# Designing a minibinder against heme-degrading monooxygenase HmoA

The target is heme-degrading monooxygenase HmoA from Microbacteriaceae.

Target sequence: MPLEIAFIPVNGAHADRFAQAATVALTDIFPQAPGFIRGECRRGVERPDTFVLLLEWERLEDHTEGFVKSELFIRWVELTDGLIAGAPVVEHWESTSGRGSAEKALA

Starting binder sequence: GRELTRAEREEKYGGEDYPSDAEVLRRMAERRMARLAREREEAVRSGKAKLSPGRIYSFTREEIRAILLDLLNIWGTYIDAEDQVEEIVDELL

Modelled complex:
Amino acid sequence: MPLEIAFIPVNGAHADRFAQAATVALTDIFPQAPGFIRGECRRGVERPDTFVLLLEWERLEDHTEGFVKSELFIRWVELTDGLIAGAPVVEHWESTSGRGSAEKALA
Amino acid sequence: GRELTRAEREEKYGGEDYPSDAEVLRRMAERRMARLAREREEAVRSGKAKLSPGRIYSFTREEIRAILLDLLNIWGTYIDAEDQVEEIVDELL
């Protein structure tokens, strides 16, 4: 189950609007895509003009073929139109370990 | 309320017929053109611009080409349609 990591350049003047668009997409767009599992969006602390979109997919091709070739992708492009400052850098990462949390430690 | 299953999501959005990259680019450009037309309408309504109704909703060849090239600059890692730009311009005029 690959993790998509998209590094998205966003001018600071557009940061609030981009964060709002990302929230709408995480609520209303990405969850409708076949193979989408979960996601979040974060802003860089050291690089505040970079956002990271973290999307977990069942399969690589659910993102690279399914989502990208769908009406949902066009809606994502429309939501962010005019807010993105340059080409995102997109990578896919495989899990090599389990997940931990403070909540599991208390169970 | 419940989260849709993968099968339910495929029924709605998992196309048997994925659009070509050129068709995806064409649709992106149409949505940007619609947004720009809405901005032109608002500018006229607020007195910030004077445009005839035909100019609000029409785009020149150069404007359409610029939209397509900008979309490819941002989304080109997903969309391989550079060879179809002039065809898409012709379709959108």

All structures and outcomes here are computed predictions, and none has been measured in the laboratory.

## M28I

Q: What does M28I do in the binder's second helix?

A: Predicted affinity rises, and the mutation is kept. Methionine lies against target F73 and V77, whereas isoleucine meets I74 and V77. A stiffer, branched side chain may suit this hydrophobic patch. The pose also shifts, giving binder R27 a salt bridge to target E71 while binder R6 loses its bridges to E58 and D62.

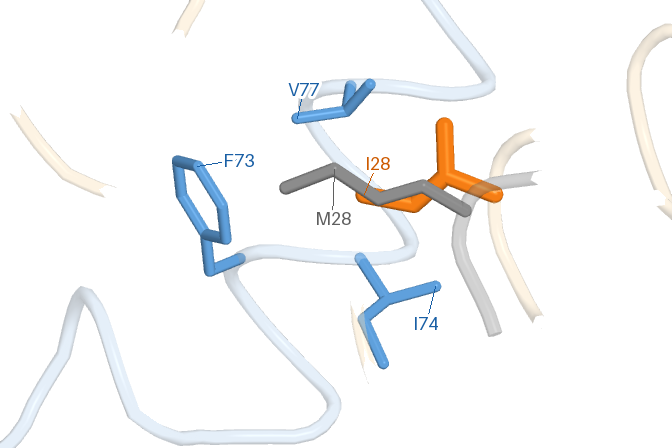
M28I beside target F73, I74 and V77, with the old side chain gray, the new one orange and target residues blue. Only one of the repeated predictions is pictured each time, with dashes for its possible hydrogen bonds; the text goes by what most predictions agree on, which may be fewer bonds.

## R9E

Q: Does reversing a charge in the first helix with R9E matter?

A: Computed binding holds about level, so the best design so far stands. Binder R9 forms a salt bridge with target E65, and glutamate finds no lasting partner. That bridge apparently contributes little.

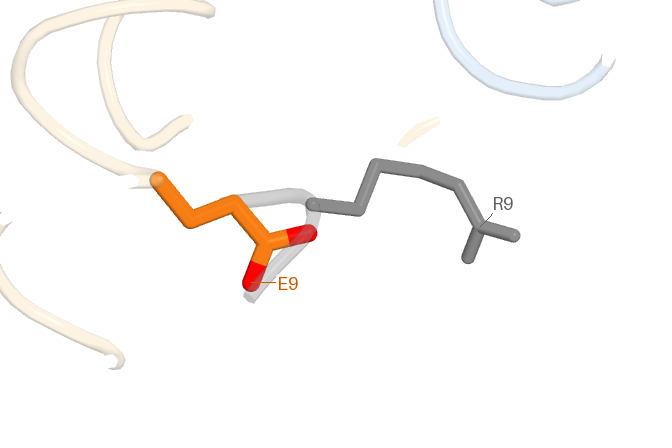
R9E, with the old binder overlaid on the new pose and no target residue near enough to draw.

## K12R+I74Q

Q: How does the binder respond to K12R+I74Q?

A: Predicted affinity is essentially unchanged, and neither mutation is kept. Arginine preserves lysine's salt bridge to target D62 and adds one to E58. In the fourth helix, glutamine retains isoleucine's contact with target I84 but loses G86. The effects may be small, or they may cancel.

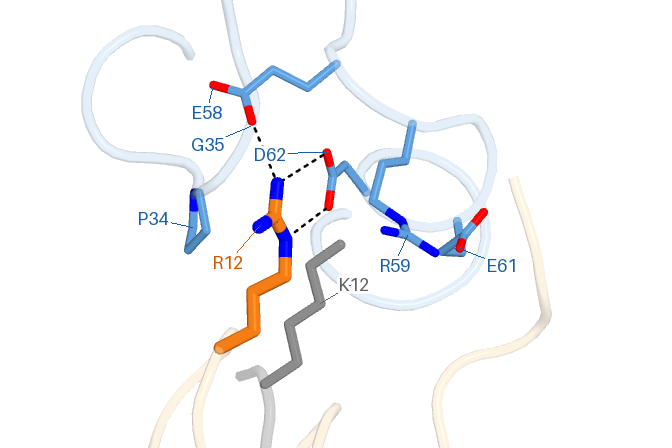
K12R near target E58, R59, E61 and D62.

## R2V+I28V

Q: What happens with the smaller side chains of R2V+I28V?

A: This variant is expected to be a stronger binder and becomes the best design so far. Binder position 2 has no stable target contact before or after, and V28 keeps target V77 while giving up I74. The pose shifts, restoring binder R6's bridges to E58 and D62. That may help, but neither mutation can be credited alone.

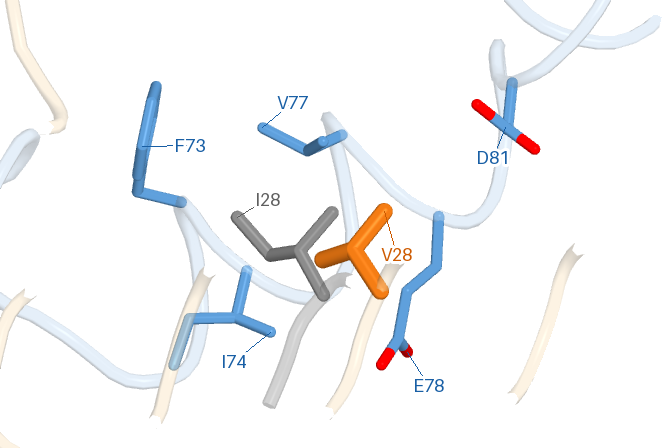
I28V near target F73, I74 and V77.

## R27K+L71A

Q: What should we expect from R27K+L71A?

A: Computed binding goes down sharply. Binder R27 bridges target E71 and E78, while lysine, with its more compact charged group, holds only E71. Both rest against target I74. Binder L71 merely grazes target D81 and alanine makes no steady contact, though trimming the leucine could also loosen the binder's own packing.

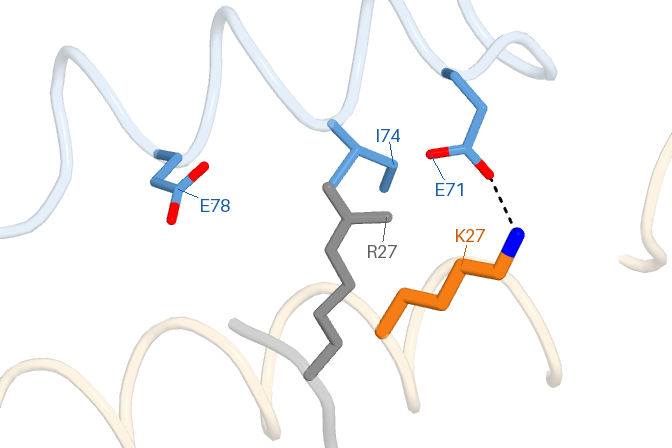
R27K with target E71, I74 and E78.

## R32G+L71F+I74Q

Q: Where does R32G+L71F+I74Q leave the design?

A: It is predicted to impair binding severely. Glycine removes binder R32's packing and salt bridge with target D81, and may weaken the helix. Binder F71 gains target F73 and V77, and Q74 hydrogen-bonds to the backbone of target I84, yet these do not compensate. Since I74Q appeared earlier in a neutral variant, the other mutations are likelier causes.

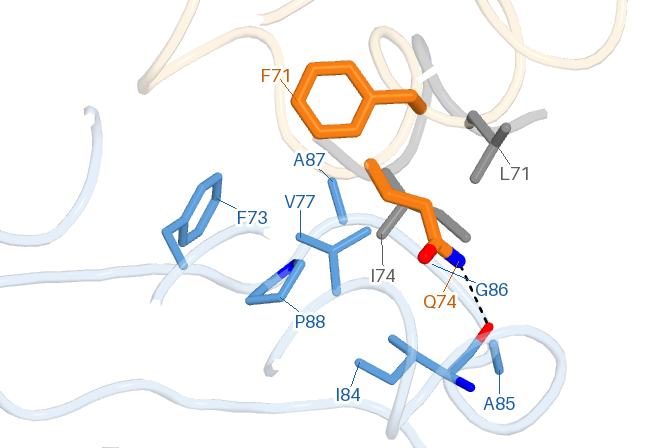
I74Q and L71F near target F73, V77, I84 and G86.

## R9I+I74V

Q: And the branched residues of R9I+I74V?

A: Predicted affinity falls. In the current pose, binder R9 lies along target Q32, A33 and P34 and hydrogen-bonds to the backbone of A33 and F36. Isoleucine does none of this, and binder R6 loses its bridges as the pose moves. Binder V74 keeps target I84 and G86, which points toward the first helix, although R9E was tolerated in another pose.

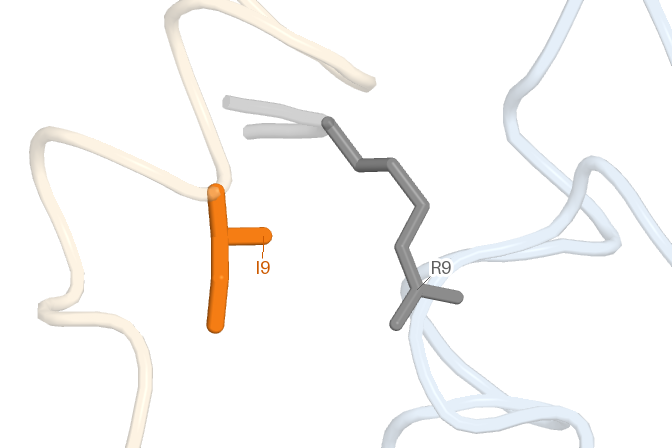
R9I, with the old binder superimposed on the new pose and no target residue close enough to show.

## R6I+R27D+R31K

Q: What follows when R6I+R27D+R31K replaces three arginines?

A: The variant is expected to be a weaker binder. I6 loses the salt bridges to target E58 and D62, and the pose shifts. D27 loses those to target E71 and E78, and probably brings an unwelcome negative charge to an acidic surface. K31 rests on target E78 just as arginine does.

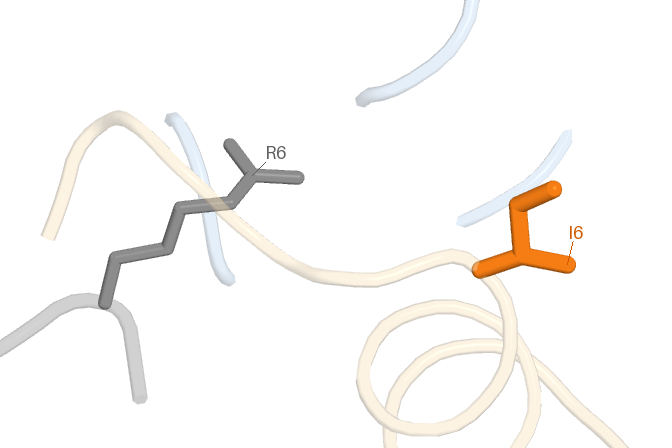
R6I, with the old binder laid over the new pose and no target residue within drawing range.

## R9Y+V24I

Q: How do the side chains of R9Y+V24I fare?

A: Computed binding goes down. Tyrosine trades arginine's contacts around target A33 for packing and a backbone hydrogen bond at E65. Binder position 24, which touches target I74 as valine, also reaches K69 and F73 as isoleucine. The pose shifts and binder R6's bridges break, so new contacts evidently need not mean a better fit.

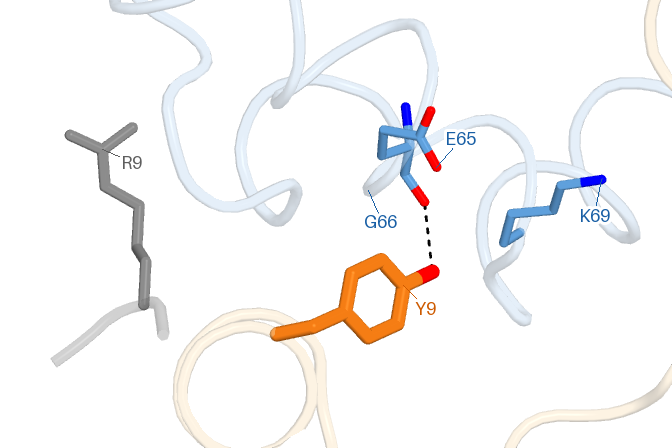
R9Y near target E65, G66 and K69, with the old binder overlaid on the new pose.

## V24I+I56G

Q: What if the pairing is V24I+I56G instead?

A: Predicted affinity drops. Binder position 24 moves from target I74 to F73, and the shifted pose again costs R6 its bridges. Binder position 56 has no steady target contact either way, but glycine could destabilize the third helix. V24I is common to this loss and the previous one, suggesting, without proof, that the extra bulk fits poorly.

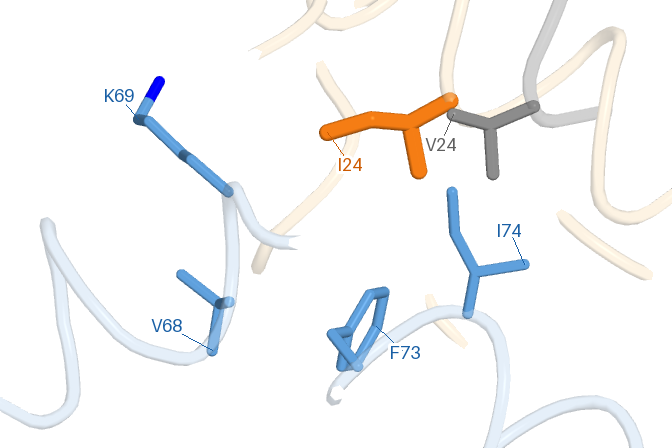
V24I among target V68, K69, F73 and I74.

## P19F+V28I+T77R

Q: What comes of P19F+V28I+T77R?

A: It is predicted to improve binding, and all three mutations are carried forward. Binder P19 touches target I74, while F19 adds S70, E71 and a backbone hydrogen bond to K69. Unlike proline, phenylalanine has a backbone NH to donate. I28 regains target I74, and binder R77 packs against target V90 and hydrogen-bonds to its backbone, where threonine had no stable contact. Any of these may contribute. Binder R6's bridges vanish in the new pose, so they appear dispensable.

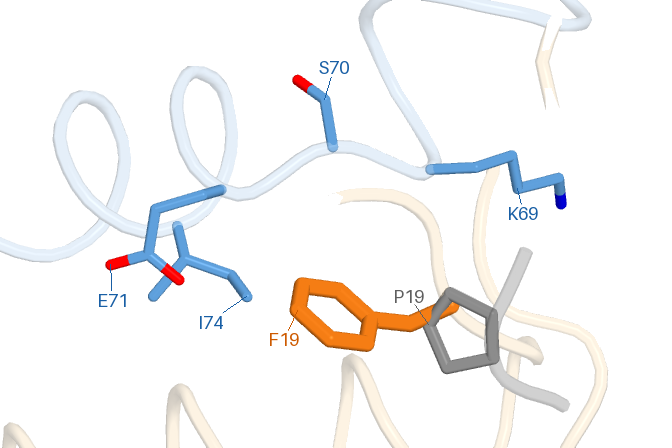
P19F beside target K69, S70, E71 and I74, with the old binder superimposed on the new pose.

## R9Q+V24S+R32M

Q: What is the effect of R9Q+V24S+R32M?

A: This is expected to be a much weaker binder. Q9 loses the salt bridge to target E65, though R9E lost it harmlessly. Small, polar S24 gives up valine's packing against target K69 and F73. M32 touches target E78 and D81 but cannot form arginine's salt bridge to D81. Binder R77 also leaves target V90. Positions 24 and 32 seem the likelier sources of the loss.

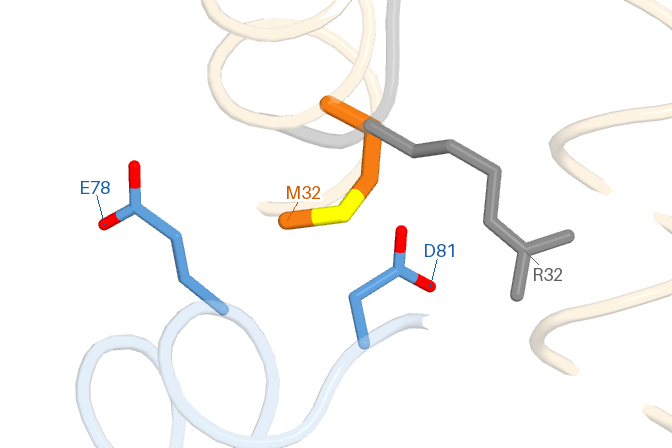
R32M next to target E78 and D81.

## N73D

Q: Does the added negative charge of N73D register?

A: Computed binding hardly moves, and the mutation is not kept. Asparagine and aspartate both only brush target A87, so this binder position probably sits at the tolerant edge of the interface.

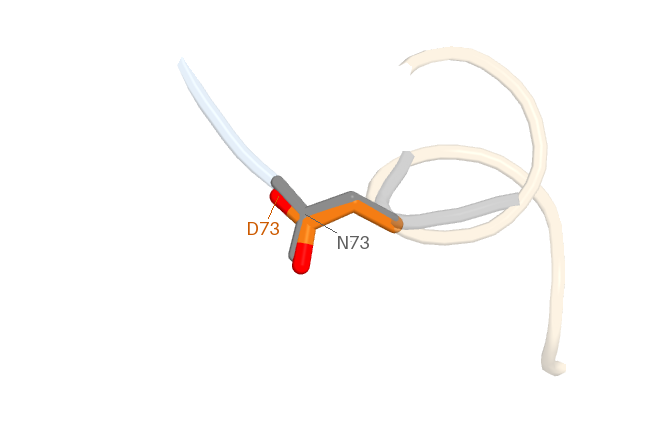
N73D, with no target residue near enough to draw.

## Y13H+Y78W

Q: What does exchanging rings through Y13H+Y78W bring?

A: Predicted affinity rises, making this the best design so far. H13 keeps target G66 but sheds tyrosine's contacts with E61, D62 and E65. Binder W78 retains tyrosine's packing against target H63, V68, F73 and V90 and its backbone hydrogen bond with K69, and adds T64. The larger ring plausibly fills this site better, although the mutations are not tested separately.

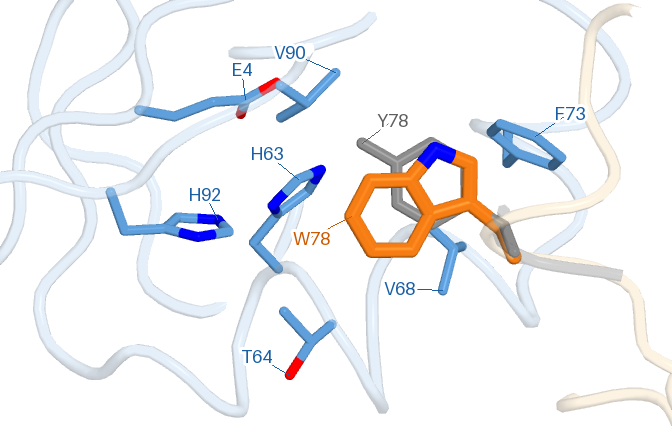
Y78W among target H63, T64, V68, F73 and V90.

## I28R+R35A

Q: How does the second helix take I28R+R35A?

A: Predicted affinity falls steeply, and no reliable pose emerges, so new contacts cannot be described. Beforehand, binder I28 sits on target I74 and V77, and R35 bridges D81. Putting a charge on a hydrophobic patch while removing a salt bridge could explain the loss.

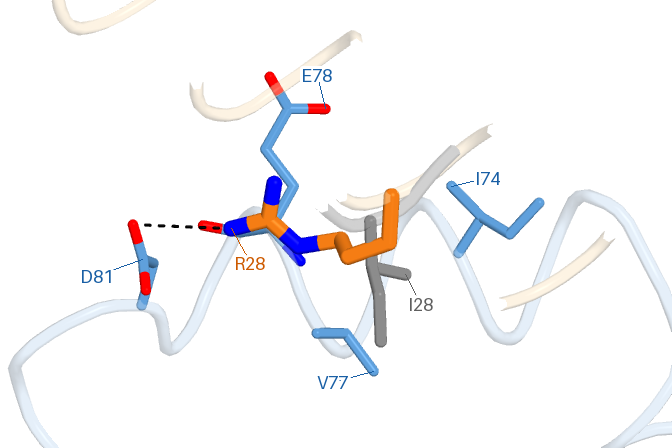
I28R with target I74, V77, E78 and D81.

## D21E+R77M

Q: What difference does D21E+R77M make?

A: The variant is expected to bind about as well as the best design so far, which stays. E21 barely reaches target K69, where aspartate forms a salt bridge. M77 exchanges arginine's hold on target V90 for packing against A87 and P88. Neither original contact looks essential, though the new packing may offset a loss.

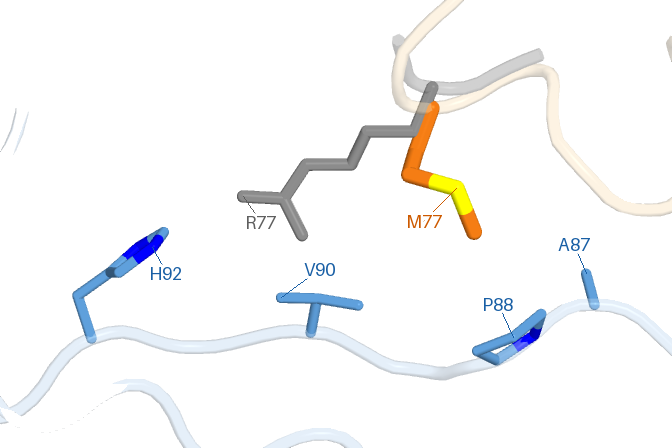
R77M near target A87, P88, V90 and H92.

## R32H+I79M

Q: What about R32H+I79M?

A: It is predicted to impair binding. Histidine, shorter and mostly uncharged, offers target D81 a hydrogen bond in place of arginine's packing and salt bridge. Binder M79 loses isoleucine's faint touch on target F73, and binder W78 loses its contact with T64 and its backbone bond with K69. Either mutation could be responsible.

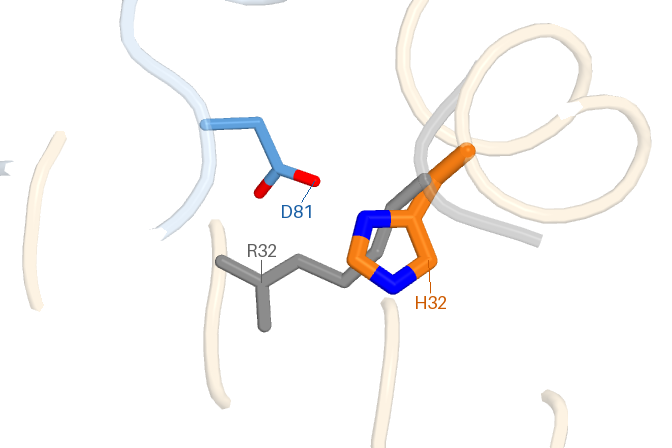
R32H beside target D81.

## R32F+R35A

Q: How does R32F+R35A play out?

A: Computed binding goes down a long way. Both binder arginines form salt bridges with target D81. F32 still lies against it but carries no charge, and A35 makes no lasting contact. Binder W78's backbone bond with target K69 also goes. Leaving D81 without these positive partners is the likely cost.

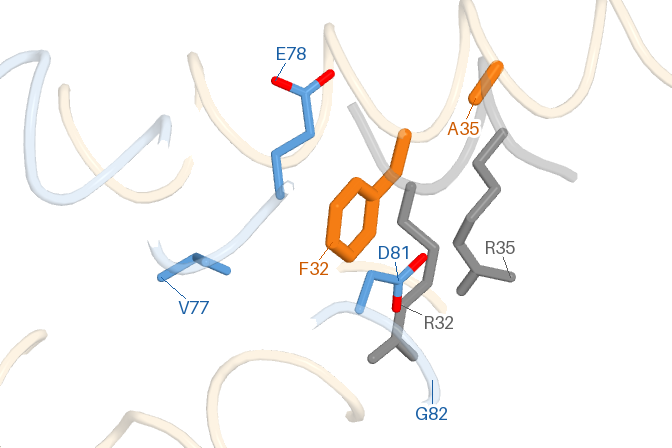
R32F and R35A near target V77, E78, D81 and G82.

## What the target wants from a binder

The best design overall carries R2V+Y13H+P19F+M28I+T77R+Y78W. It is predicted to bind far more strongly than the starting design, with a confidently modelled interface.

Final binder sequence: GVELTRAEREEKHGGEDYFSDAEVLRRIAERRMARLAREREEAVRSGKAKLSPGRIYSFTREEIRAILLDLLNIWGRWIDAEDQVEEIVDELL

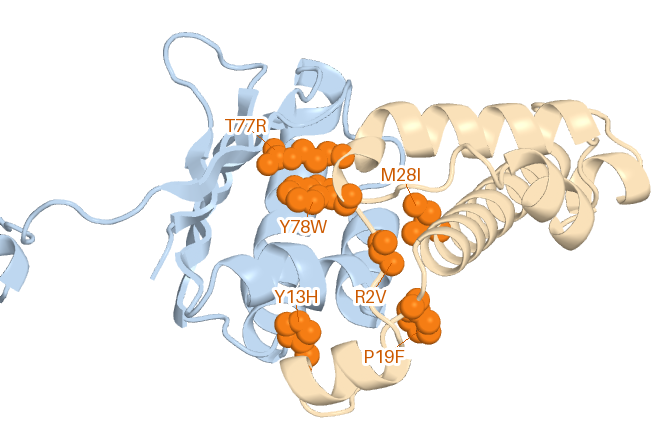
The final complex, with the target pale blue, the binder pale orange and side chains that differ from the start as orange spheres.

The predictions favor a hydrophobic center on target F73, I74 and V77, covered by valine at binder position 24, isoleucine or valine at 28, and W75, which never varies. Large aromatics flank it, with binder F19 near target S70 and I74, and binder W78 between H63, V68 and V90. Both also make backbone hydrogen bonds with target K69.

Along the acidic edge, the predictions favor arginines at binder positions 27 and 31, facing target E71 and E78, and at 32 and 35, facing D81. Every variant replacing one of these has lower predicted affinity, although each carries more than one mutation. The first helix changes partners readily, and binder positions 21, 73 and 77 tolerate the substitutions tried.

The predictions argue against charge at binder position 28, a bulkier or polar residue at 24, an acid at 27 and, most consistently, removing the positive charges that face target D81.